The target is a bacterial DUF3368 domain-containing protein.

Target sequence: MNQVVVADAGPLIALARIDRLSLLASLYESVQVPETVLVELCVDSGRPGARVLSAALARGVIQPQALAPGAEAELARLCLSLDAGEASAILLAEQTDCRFLLIDERRGRDVARRRGLPVVGLAGVLLAAKRSGLLESVGPLLADLSHQGYRLADALVAEVLRLAGEADRSS

Starting nanobody, numbered sequentially rather than by an antibody scheme: QVQLQESGGGLVQAGGSLRLSCAVSGITVSDAISYWYRQAPGKQRELVAIILTSGRTLYADSAKGRFTISRDNTKNTVYLQMDNLKPEDTAVYYCNANVRNSQYWGQGTQVTVSS

Folding the sequences together gives this model.
């Protein structure tokens, strides 16, 4: 099975903020981003995010990829309803035969699913990390993401906690 | 067939400058994301600089302010201008071009910076 993941910017920034970007390198062969997403990650240059990006690129955790030539019209169509980063990530995922597209924004996820892409959110990556023995628990990380303002649907959080065997966590 | 050929390396005194060239054939460099990497003896390969298809550039912390990646589309060539060189910049420098998940590497060019 292909272990290539294509990622949108939001989940990568979130993982960087909780100091868990290395989970992607441990779980997956390659994490690819379109150029638009890479530029979005660098928009915060001069901040901790820029240093996290530089380290991830140097270690090969994040691998930029160009969209195939001729994608411009379809990109423009997707951008009528999606951010350029999300639209680019969907197109790259279709071109890459990826294991899944890592994306959390609701409209982007819906569009990706309608186009037949396998979609996983950040919480799903955390669950996979626990199941692989890389994390003892998912709950504290989900709480940290929430405290830092990363919005995940309550139903999604509840389901991931249930699947992780952490549904009875204290609040 | 795709070929990348680095040149411009050599021995230089600390504080000096070199310009590396990566001549590309078989693909159009403006369609590629192009990279410079380096590898010193006994160390892992590390990223130095990236130039995107748009022409936007990104740099590793070790290169910022001293190195400049650029591209000449008419010569189908990628460059790395290296200024204010330090002994820790001593390494074999490699260019890489990525087109549609295909990566192509040059053979490398040695840069040696003496004190």
């Amino acid at each position: 099975m292909n272990q290539v993941v294509v990622a949108d910017a939001g989940p990568l920034i979130a993982l960087a903020r909780i100091d868990r970007l290395s989970l992607l390198a441990s779980l997956y062969e390659s994490v690819q981003v379109p150029e638009t997403v890479l530029v979005e990650l660098c928009v915060d240059s001069g901040r901790p995010g820029a240093r996290v990006l530089s380290a991830a690129l140097a270690r090969g955790v994040i691998q930029p990829q160009a969209l195939a030539p001729g994608a411009e019209a379809e990109l423009a169509r997707l951008c009528l309803s999606l951010d350029a980063g999300e639209a680019s990530a969907i197109l790259l995922a279709e071109q890459t035969d990826c294991r899944f597209l890592l994306i959390d924004e609701r409209r982007g996820r819906d569009v990706a699913r309608r186009r037949g892409l396998p979609v996983v959110g950040l919480a799903g990556v955390l669950l996979a990390a626990k199941r692989s023995g890389l994390l003892e628990s998912v709950g504290p990380l989900l709480a940290d993401l929430s405290h830092q303002g990363y919005r995940l649907a309550d139903a999604l959080v509840a389901e991931v906690l249930r699947l992780a065997g952490e549904a009875d966590r204290s609040s | 067939q795709v070929q990348l050929q680095e040149s411009g390396g050599g021995l230089v005194q600390a504080g000096g400058s070199l310009r590396l060239s990566c001549a590309v054939s078989g693909i159009t460099v403006s369609d590629a994301i192009s990279y410079w990497y380096r590898q010193a003896p006994g160390k892992q390969r590390e990223l130095v600089a990236i130039i995107l298809t748009s022409g936007r550039t990104l740099y590793a912390d070790s290169a910022k302010g001293r190195f400049t990646i650029s591209r000449d589309n008419t010569k189908n060539t990628v460059y790395l201008q290296m200024d204010n060189l330090k002994p820790e910049d001593t390494a074999v420098y490699y260019c890489n071009a990525n087109v549609r998940n295909s990566q192509y590497w040059g053979q490398g060019t040695q840069v040696t910076v003496s004190s």

All structures and outcomes described here are computed predictions, and none has been measured experimentally.

## Variant 1: L52Y

Problem: With the starting nanobody as the parent, what does L52Y in CDR2 do?

Solution: Predicted affinity falls sharply. The parent's L52 rests against E35 and L38 in a target helix, whereas the tyrosine variant cannot be placed reliably on the target. A long, rigid ring may not fit where the branched leucine does.

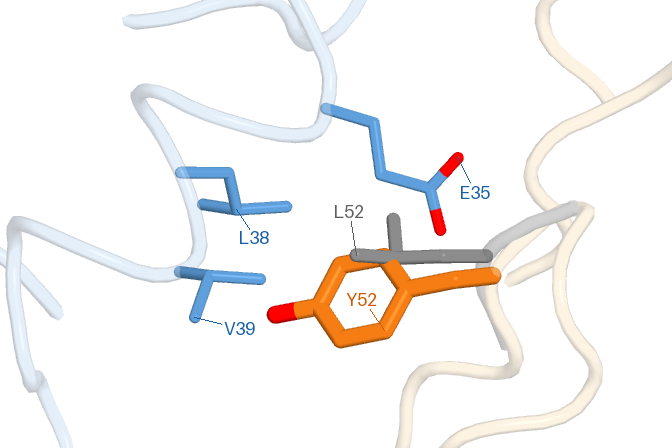
L52Y is shown near target E35, L38 and V39, with the old side chain gray, the new one orange and target residues blue. These views use one predicted model apiece and draw its polar contacts as dashes; the discussion ignores those that don't recur across predictions.

## Variant 2: I33Q

Problem: How does the polar change I33Q in CDR1 fare?

Solution: The variant is expected to be a weaker binder. I33 lies against target E35, P64, Q65 and A66. Glutamine hydrogen-bonds to E35 and still touches P64, but gives up the other two. The nanobody shifts, bringing its Y37 to target A58 while its L47 and I50 lose their hold on the target. The new bond apparently cannot repay the lost packing.

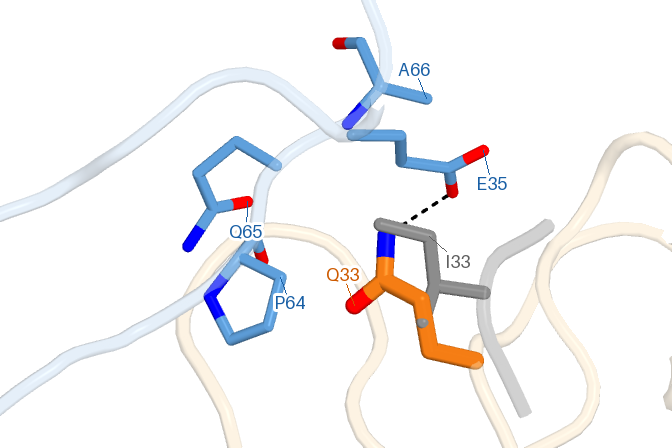
I33Q is shown with target E35, P64, Q65 and A66.

## Variant 3: N98Y

Problem: What follows from N98Y in CDR3?

Solution: It is predicted to diminish binding greatly. N98 hydrogen-bonds to target Q65. Tyrosine instead bonds to the backbone of target L57 and I62 and leans on Q63 and P64. In the altered pose, binder L47 leaves target L57 and A58, and binder I33 leaves target A66. Despite fresh contacts elsewhere, the ring seems to be accommodated at the expense of a better overall fit.

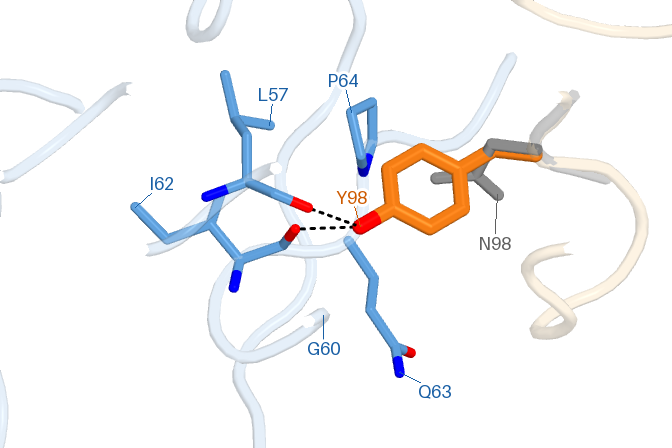
N98Y is shown with target L57, I62, Q63 and P64, with the old binder laid onto the new pose.

## Variant 4: I50T

Problem: What happens with the smaller side chain of I50T in CDR2?

Solution: This is expected to be a much weaker binder. I50 meets target L57 in a hydrophobic contact, while the shorter, more polar threonine keeps no consistent contact with the target. Binder L52 also parts from target L38, suggesting that I50 helps support the neighboring packing.

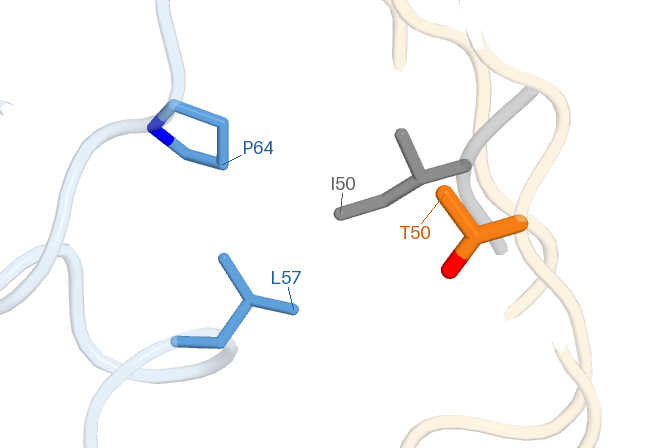
I50T is shown with target L57 and P64.

## Variant 5: T53G

Problem: T53G removes a CDR2 side chain. What is the effect?

Solution: Predicted affinity falls steeply. T53 sits against target E35 and hydrogen-bonds to it through both backbone and side chain. Glycine retains only the backbone bond. The pose moves, separating binder L52 from target L38 and binder N101 from target Q65. Threonine's hydroxyl probably helps anchor the loop, which glycine may also make more flexible.

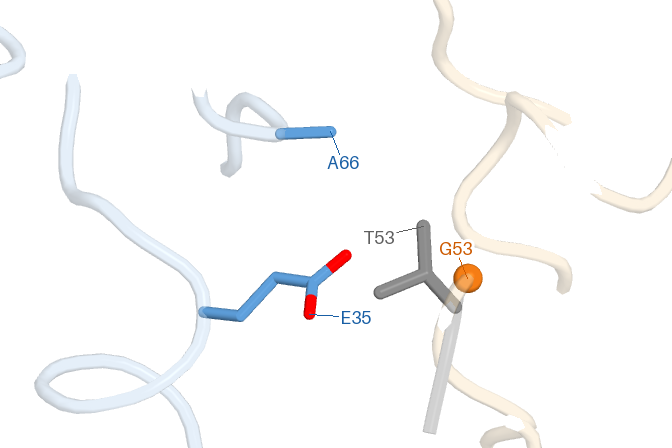
T53G is shown with target E35 and A66.

## Variant 6: T53K

Problem: How does a positive charge, introduced by T53K, compare with the parent?

Solution: The change is predicted to diminish binding severely. No dependable binding arrangement emerges to replace threonine's grip on target E35. Lysine could pair with a glutamate in principle, but its amine probably lies too far from the backbone to stand in for the hydroxyl.

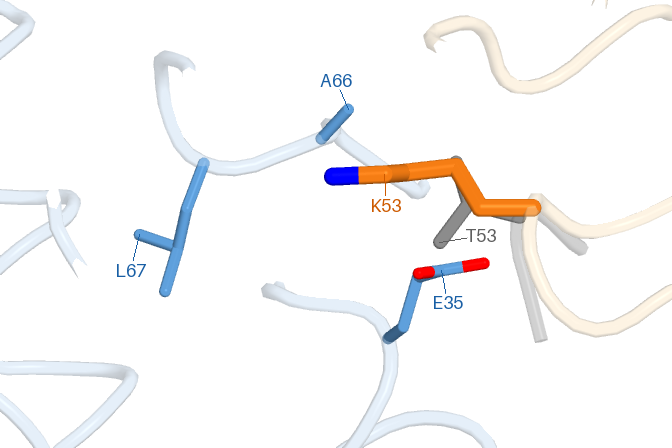
T53K is shown with target E35, A66 and L67.

## Variant 7: T53R

Problem: What does arginine do here, in T53R?

Solution: The variant is expected to be a far weaker binder. Where threonine bonds closely to target E35, arginine leaves the placement of the nanobody uncertain. Together with lysine, this suggests that the site depends more on short-range geometry than on opposite charge.

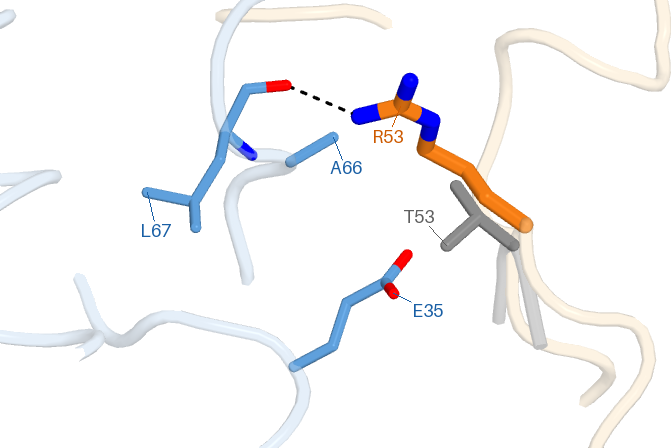
T53R is shown with target E35, A66 and L67.

## Variant 8: N101H

Problem: What is the outcome of N101H in CDR3?

Solution: Predicted affinity is essentially unchanged, and the parent stays. N101 hydrogen-bonds to Q32 and Q65 on the target's strands, and histidine keeps only the Q65 bond. Elsewhere, binder Y37 reaches target A58 and binder N98 bonds to the backbone of target P64, while binder L52 loses target L38. These gains and losses may offset one another.

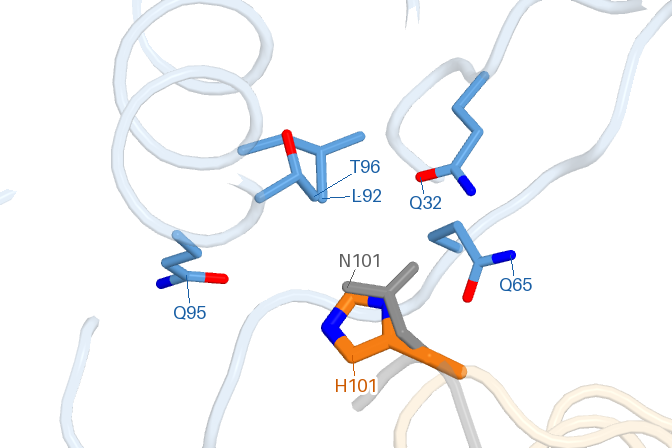
N101H is shown with target Q32, Q65 and T96.

## Variant 9: I33F

Problem: How does the aromatic change I33F in CDR1 fare?

Solution: Predicted affinity falls. Phenylalanine keeps isoleucine's contacts with target E35, P64 and Q65, and exchanges A66 for L38. Binder S54 gains a hydrogen bond to target E35, but binder I50, L52 and T53 lose their packing against target L57, L38 and E35, respectively. The ring appears to crowd CDR2 out of its place.

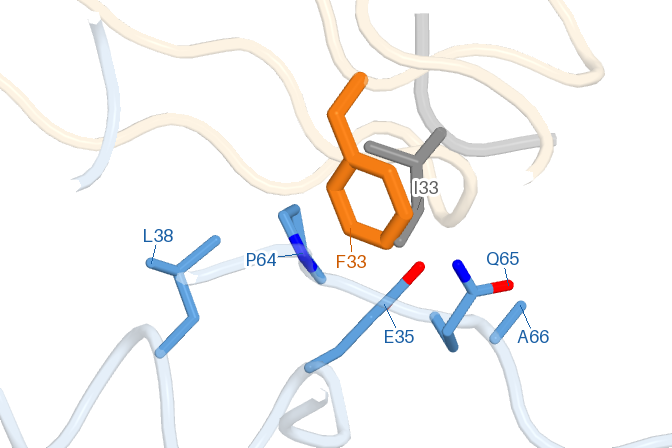
I33F is shown with target E35, L38, P64, Q65 and A66.

## Variant 10: R56I

Problem: What comes of replacing a charged CDR2 residue through R56I?

Solution: The change is predicted to boost binding, and this variant becomes the parent. Both arginine and isoleucine touch target V39, and the only other difference is that binder I33 leaves target A66. The contacts alone therefore do not explain the gain. A compact hydrophobic side chain may simply suit valine better than a flexible, charged one.

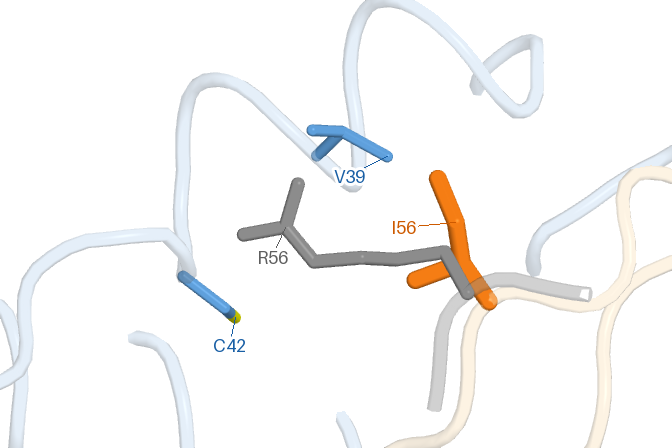
R56I is shown with target V39 and C42.

## Variant 11: I33L

Problem: On the parent carrying R56I, what does the conservative CDR1 change I33L do?

Solution: It is predicted to diminish binding substantially. Leucine keeps isoleucine's contacts with target E35, P64 and Q65 and adds A66, while binder L52 loses target L38. That loss also occurred with N101H, so it hardly explains so large a drop. Isoleucine's branching next to the backbone may matter to the fit.

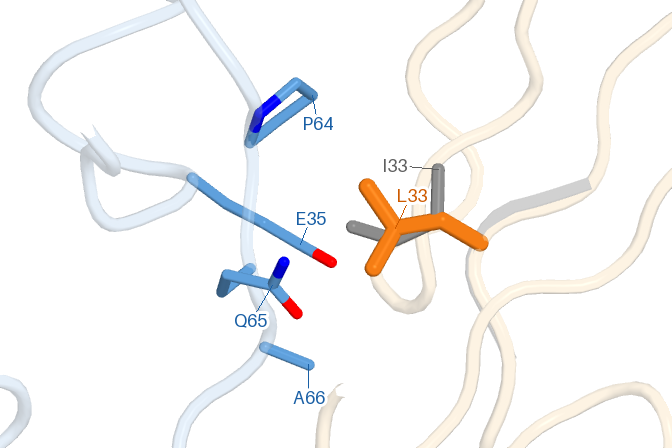
I33L is shown with target E35, P64, Q65 and A66.

## Variant 12: L52H

Problem: How does L52H in CDR2 compare with the parent?

Solution: A much weaker binder is expected. Leucine's packing against target E35 and L38 gives way to a complex with no well-defined arrangement. Histidine is smaller than tyrosine, but both are flat rings with polar atoms, probably poor substitutes for an aliphatic side chain here.

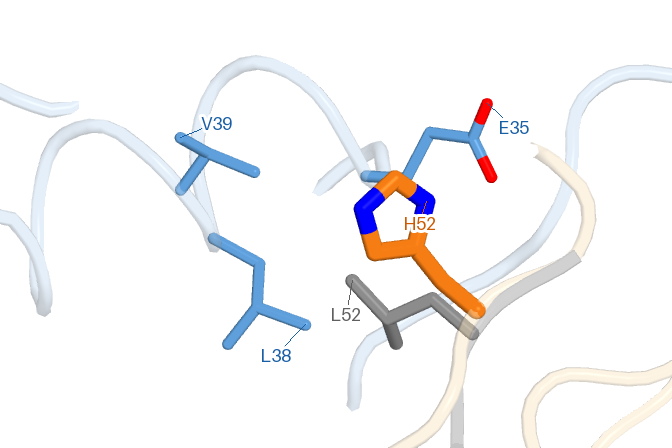
L52H is shown with target E35, L38 and V39.

## Variant 13: I33Y

Problem: What is the effect of I33Y in CDR1?

Solution: Predicted affinity falls by a wide margin. Isoleucine nestles against target E35, P64 and Q65, but with tyrosine the nanobody finds no convincing position. Phenylalanine already disturbed this region, and an added hydroxyl may be harder still to accommodate.

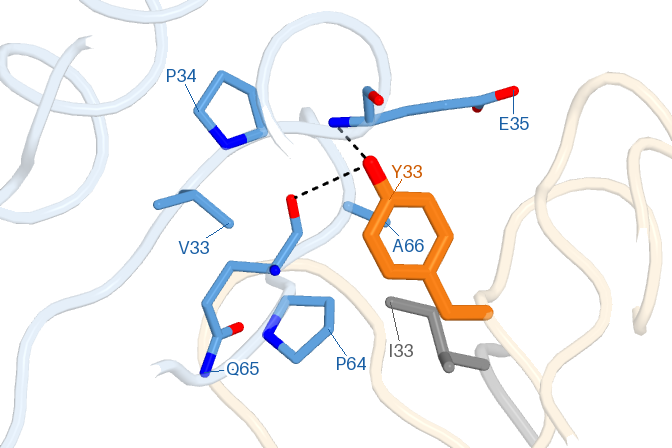
I33Y is shown with target E35, P64, Q65 and A66.

## Variant 14: I33F

Problem: What does I33F do when the parent carries R56I?

Solution: The variant is expected to be a far weaker binder. The ring adds target L38 and A66 to isoleucine's contacts, and the nanobody shifts. Although binder Y37, S54 and L58 gain contacts, binder I50 leaves target L57, T53 loses its packing on target E35, and N98 loses its bond to target Q65. In both backgrounds, the extra bulk seems to displace more useful interactions than it creates.

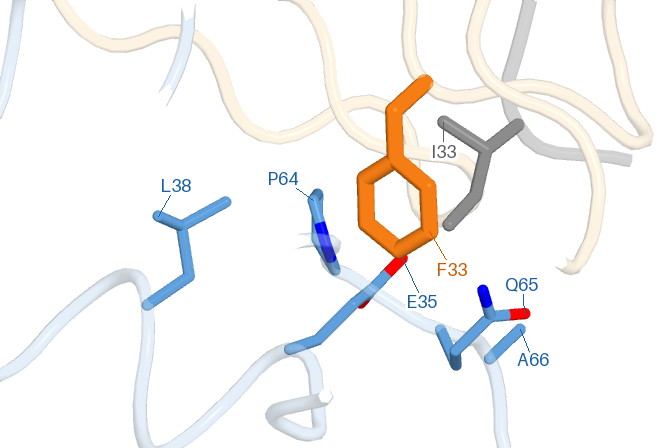
I33F is shown with target E35, L38, P64, Q65 and A66.

## Variant 15: T53H

Problem: What follows from T53H in CDR2?

Solution: Predicted affinity falls markedly. Histidine preserves the backbone bond to target E35, but its ring lies against target A66, abandoning threonine's side-chain bond and packing. Binder Y37 gains target A58, while binder L52 and N98 lose target L38 and Q65, respectively. As with glycine, the backbone bond alone appears insufficient.

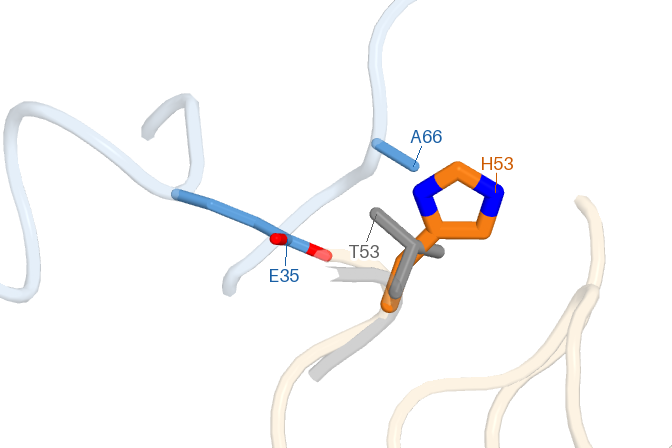
T53H is shown with target E35 and A66.

## Variant 16: L58F

Problem: How does the larger side chain of L58F in CDR2 fare?

Solution: This is expected to be a stronger binder, and it becomes the parent, retaining R56I. Binder L58 touches only target L38, whereas phenylalanine spans target L38, V43 and L57. A salt bridge also forms between framework K64 and target D44. The ring probably covers a hydrophobic patch that leucine only partly reaches, without dislodging its neighbors.

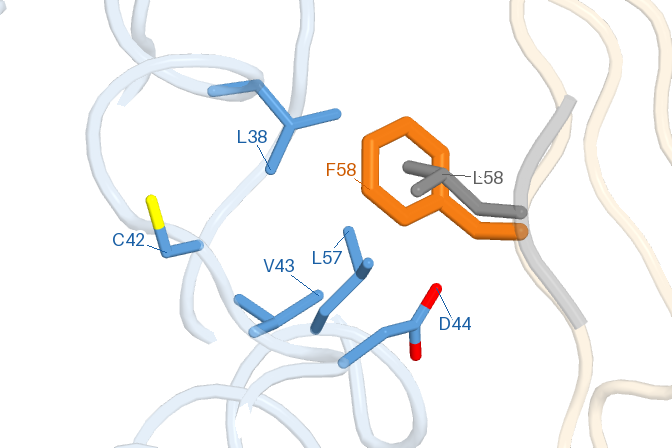
L58F is shown with target L38, V43, D44 and L57.

## Variant 17: N101I

Problem: With R56I+L58F in the parent, what does N101I in CDR3 do?

Solution: Predicted affinity holds about level, and the parent is kept. Asparagine's hydrogen bonds to target Q32 and Q65 are replaced by packing against Q32, Q65 and T96, plus a bond from the binder backbone to Q65. Binder I56 loses target V39. This position seems able to trade polar contacts for nonpolar ones at little cost.

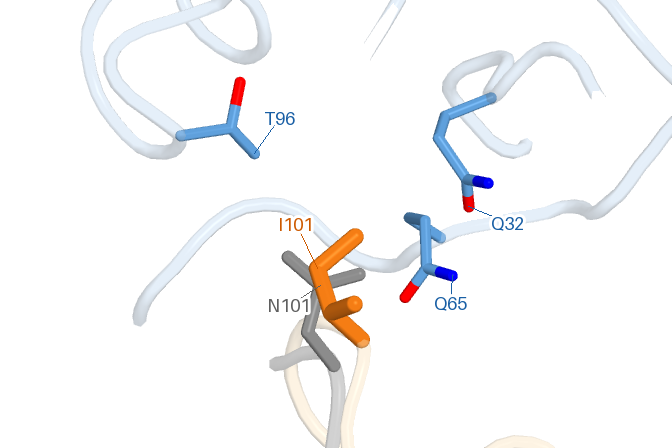
N101I is shown with target Q32, Q65 and T96.

## Variant 18: L52N

Problem: What is the outcome of L52N in CDR2?

Solution: It is predicted to diminish binding greatly. In this parent, L52 contacts target E35, L38 and P64. Asparagine keeps only E35, and binder F58 also loses target L57. Since asparagine is close to leucine in size, the position probably needs hydrophobic character as well as the right shape.

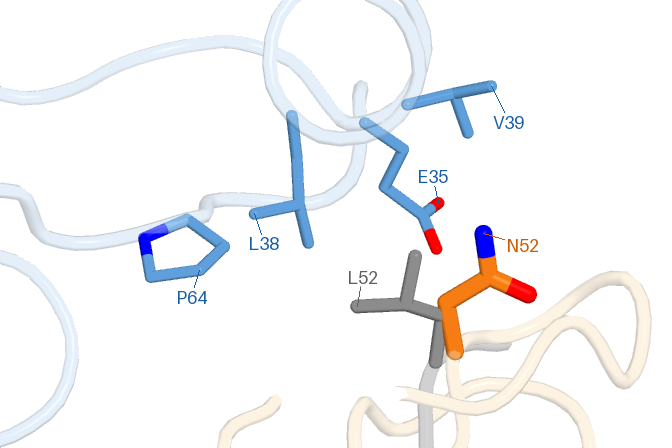
L52N is shown with target E35, L38, V39 and P64.

## The final design

The best design overall carries R56I+L58F. Its modelled interface is confident, and it is expected to be a much stronger binder than the starting nanobody.

Final sequence: QVQLQESGGGLVQAGGSLRLSCAVSGITVSDAISYWYRQAPGKQRELVAIILTSGITFYADSAKGRFTISRDNTKNTVYLQMDNLKPEDTAVYYCNANVRNSQYWGQGTQVTVSS

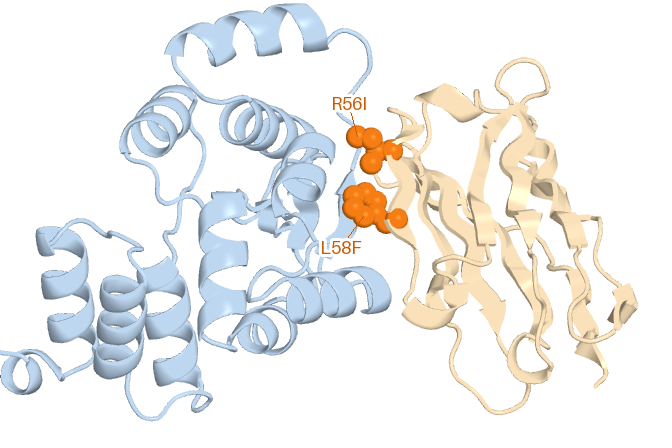
The final complex is shown with the target pale blue, the binder pale orange and the side chains changed by R56I+L58F as orange spheres.

## What this target wants from a binder

The predictions favor a closely fitted hydrophobic core. Binder I33 lies against target E35, P64 and Q65, binder I50 against target L57, and binder L52 against target E35, L38 and P64. Beside them, binder T53 supplies a short hydroxyl-bearing side chain for target E35. Every replacement tried at these positions lowers predicted affinity, even leucine for isoleucine.

The predicted gains lie further along CDR2, with a branched hydrophobic residue at binder position 56 against target V39 and an aromatic ring at 58 across target L38, V43 and L57. In the final model, framework L47 also touches target A58, and framework D61 and K64 form salt bridges with target R51 and D44, though these positions were never varied. In CDR3, asparagine is preferred to tyrosine at 98, where it bonds to target Q65, while 101 accepts asparagine, histidine or isoleucine.

The predictions argue against rings at binder positions 33, 52, 53 and 98, polar replacements at 33, 50 and 52, and glycine or long basic side chains at 53. They favor added contacts that leave the existing core in place.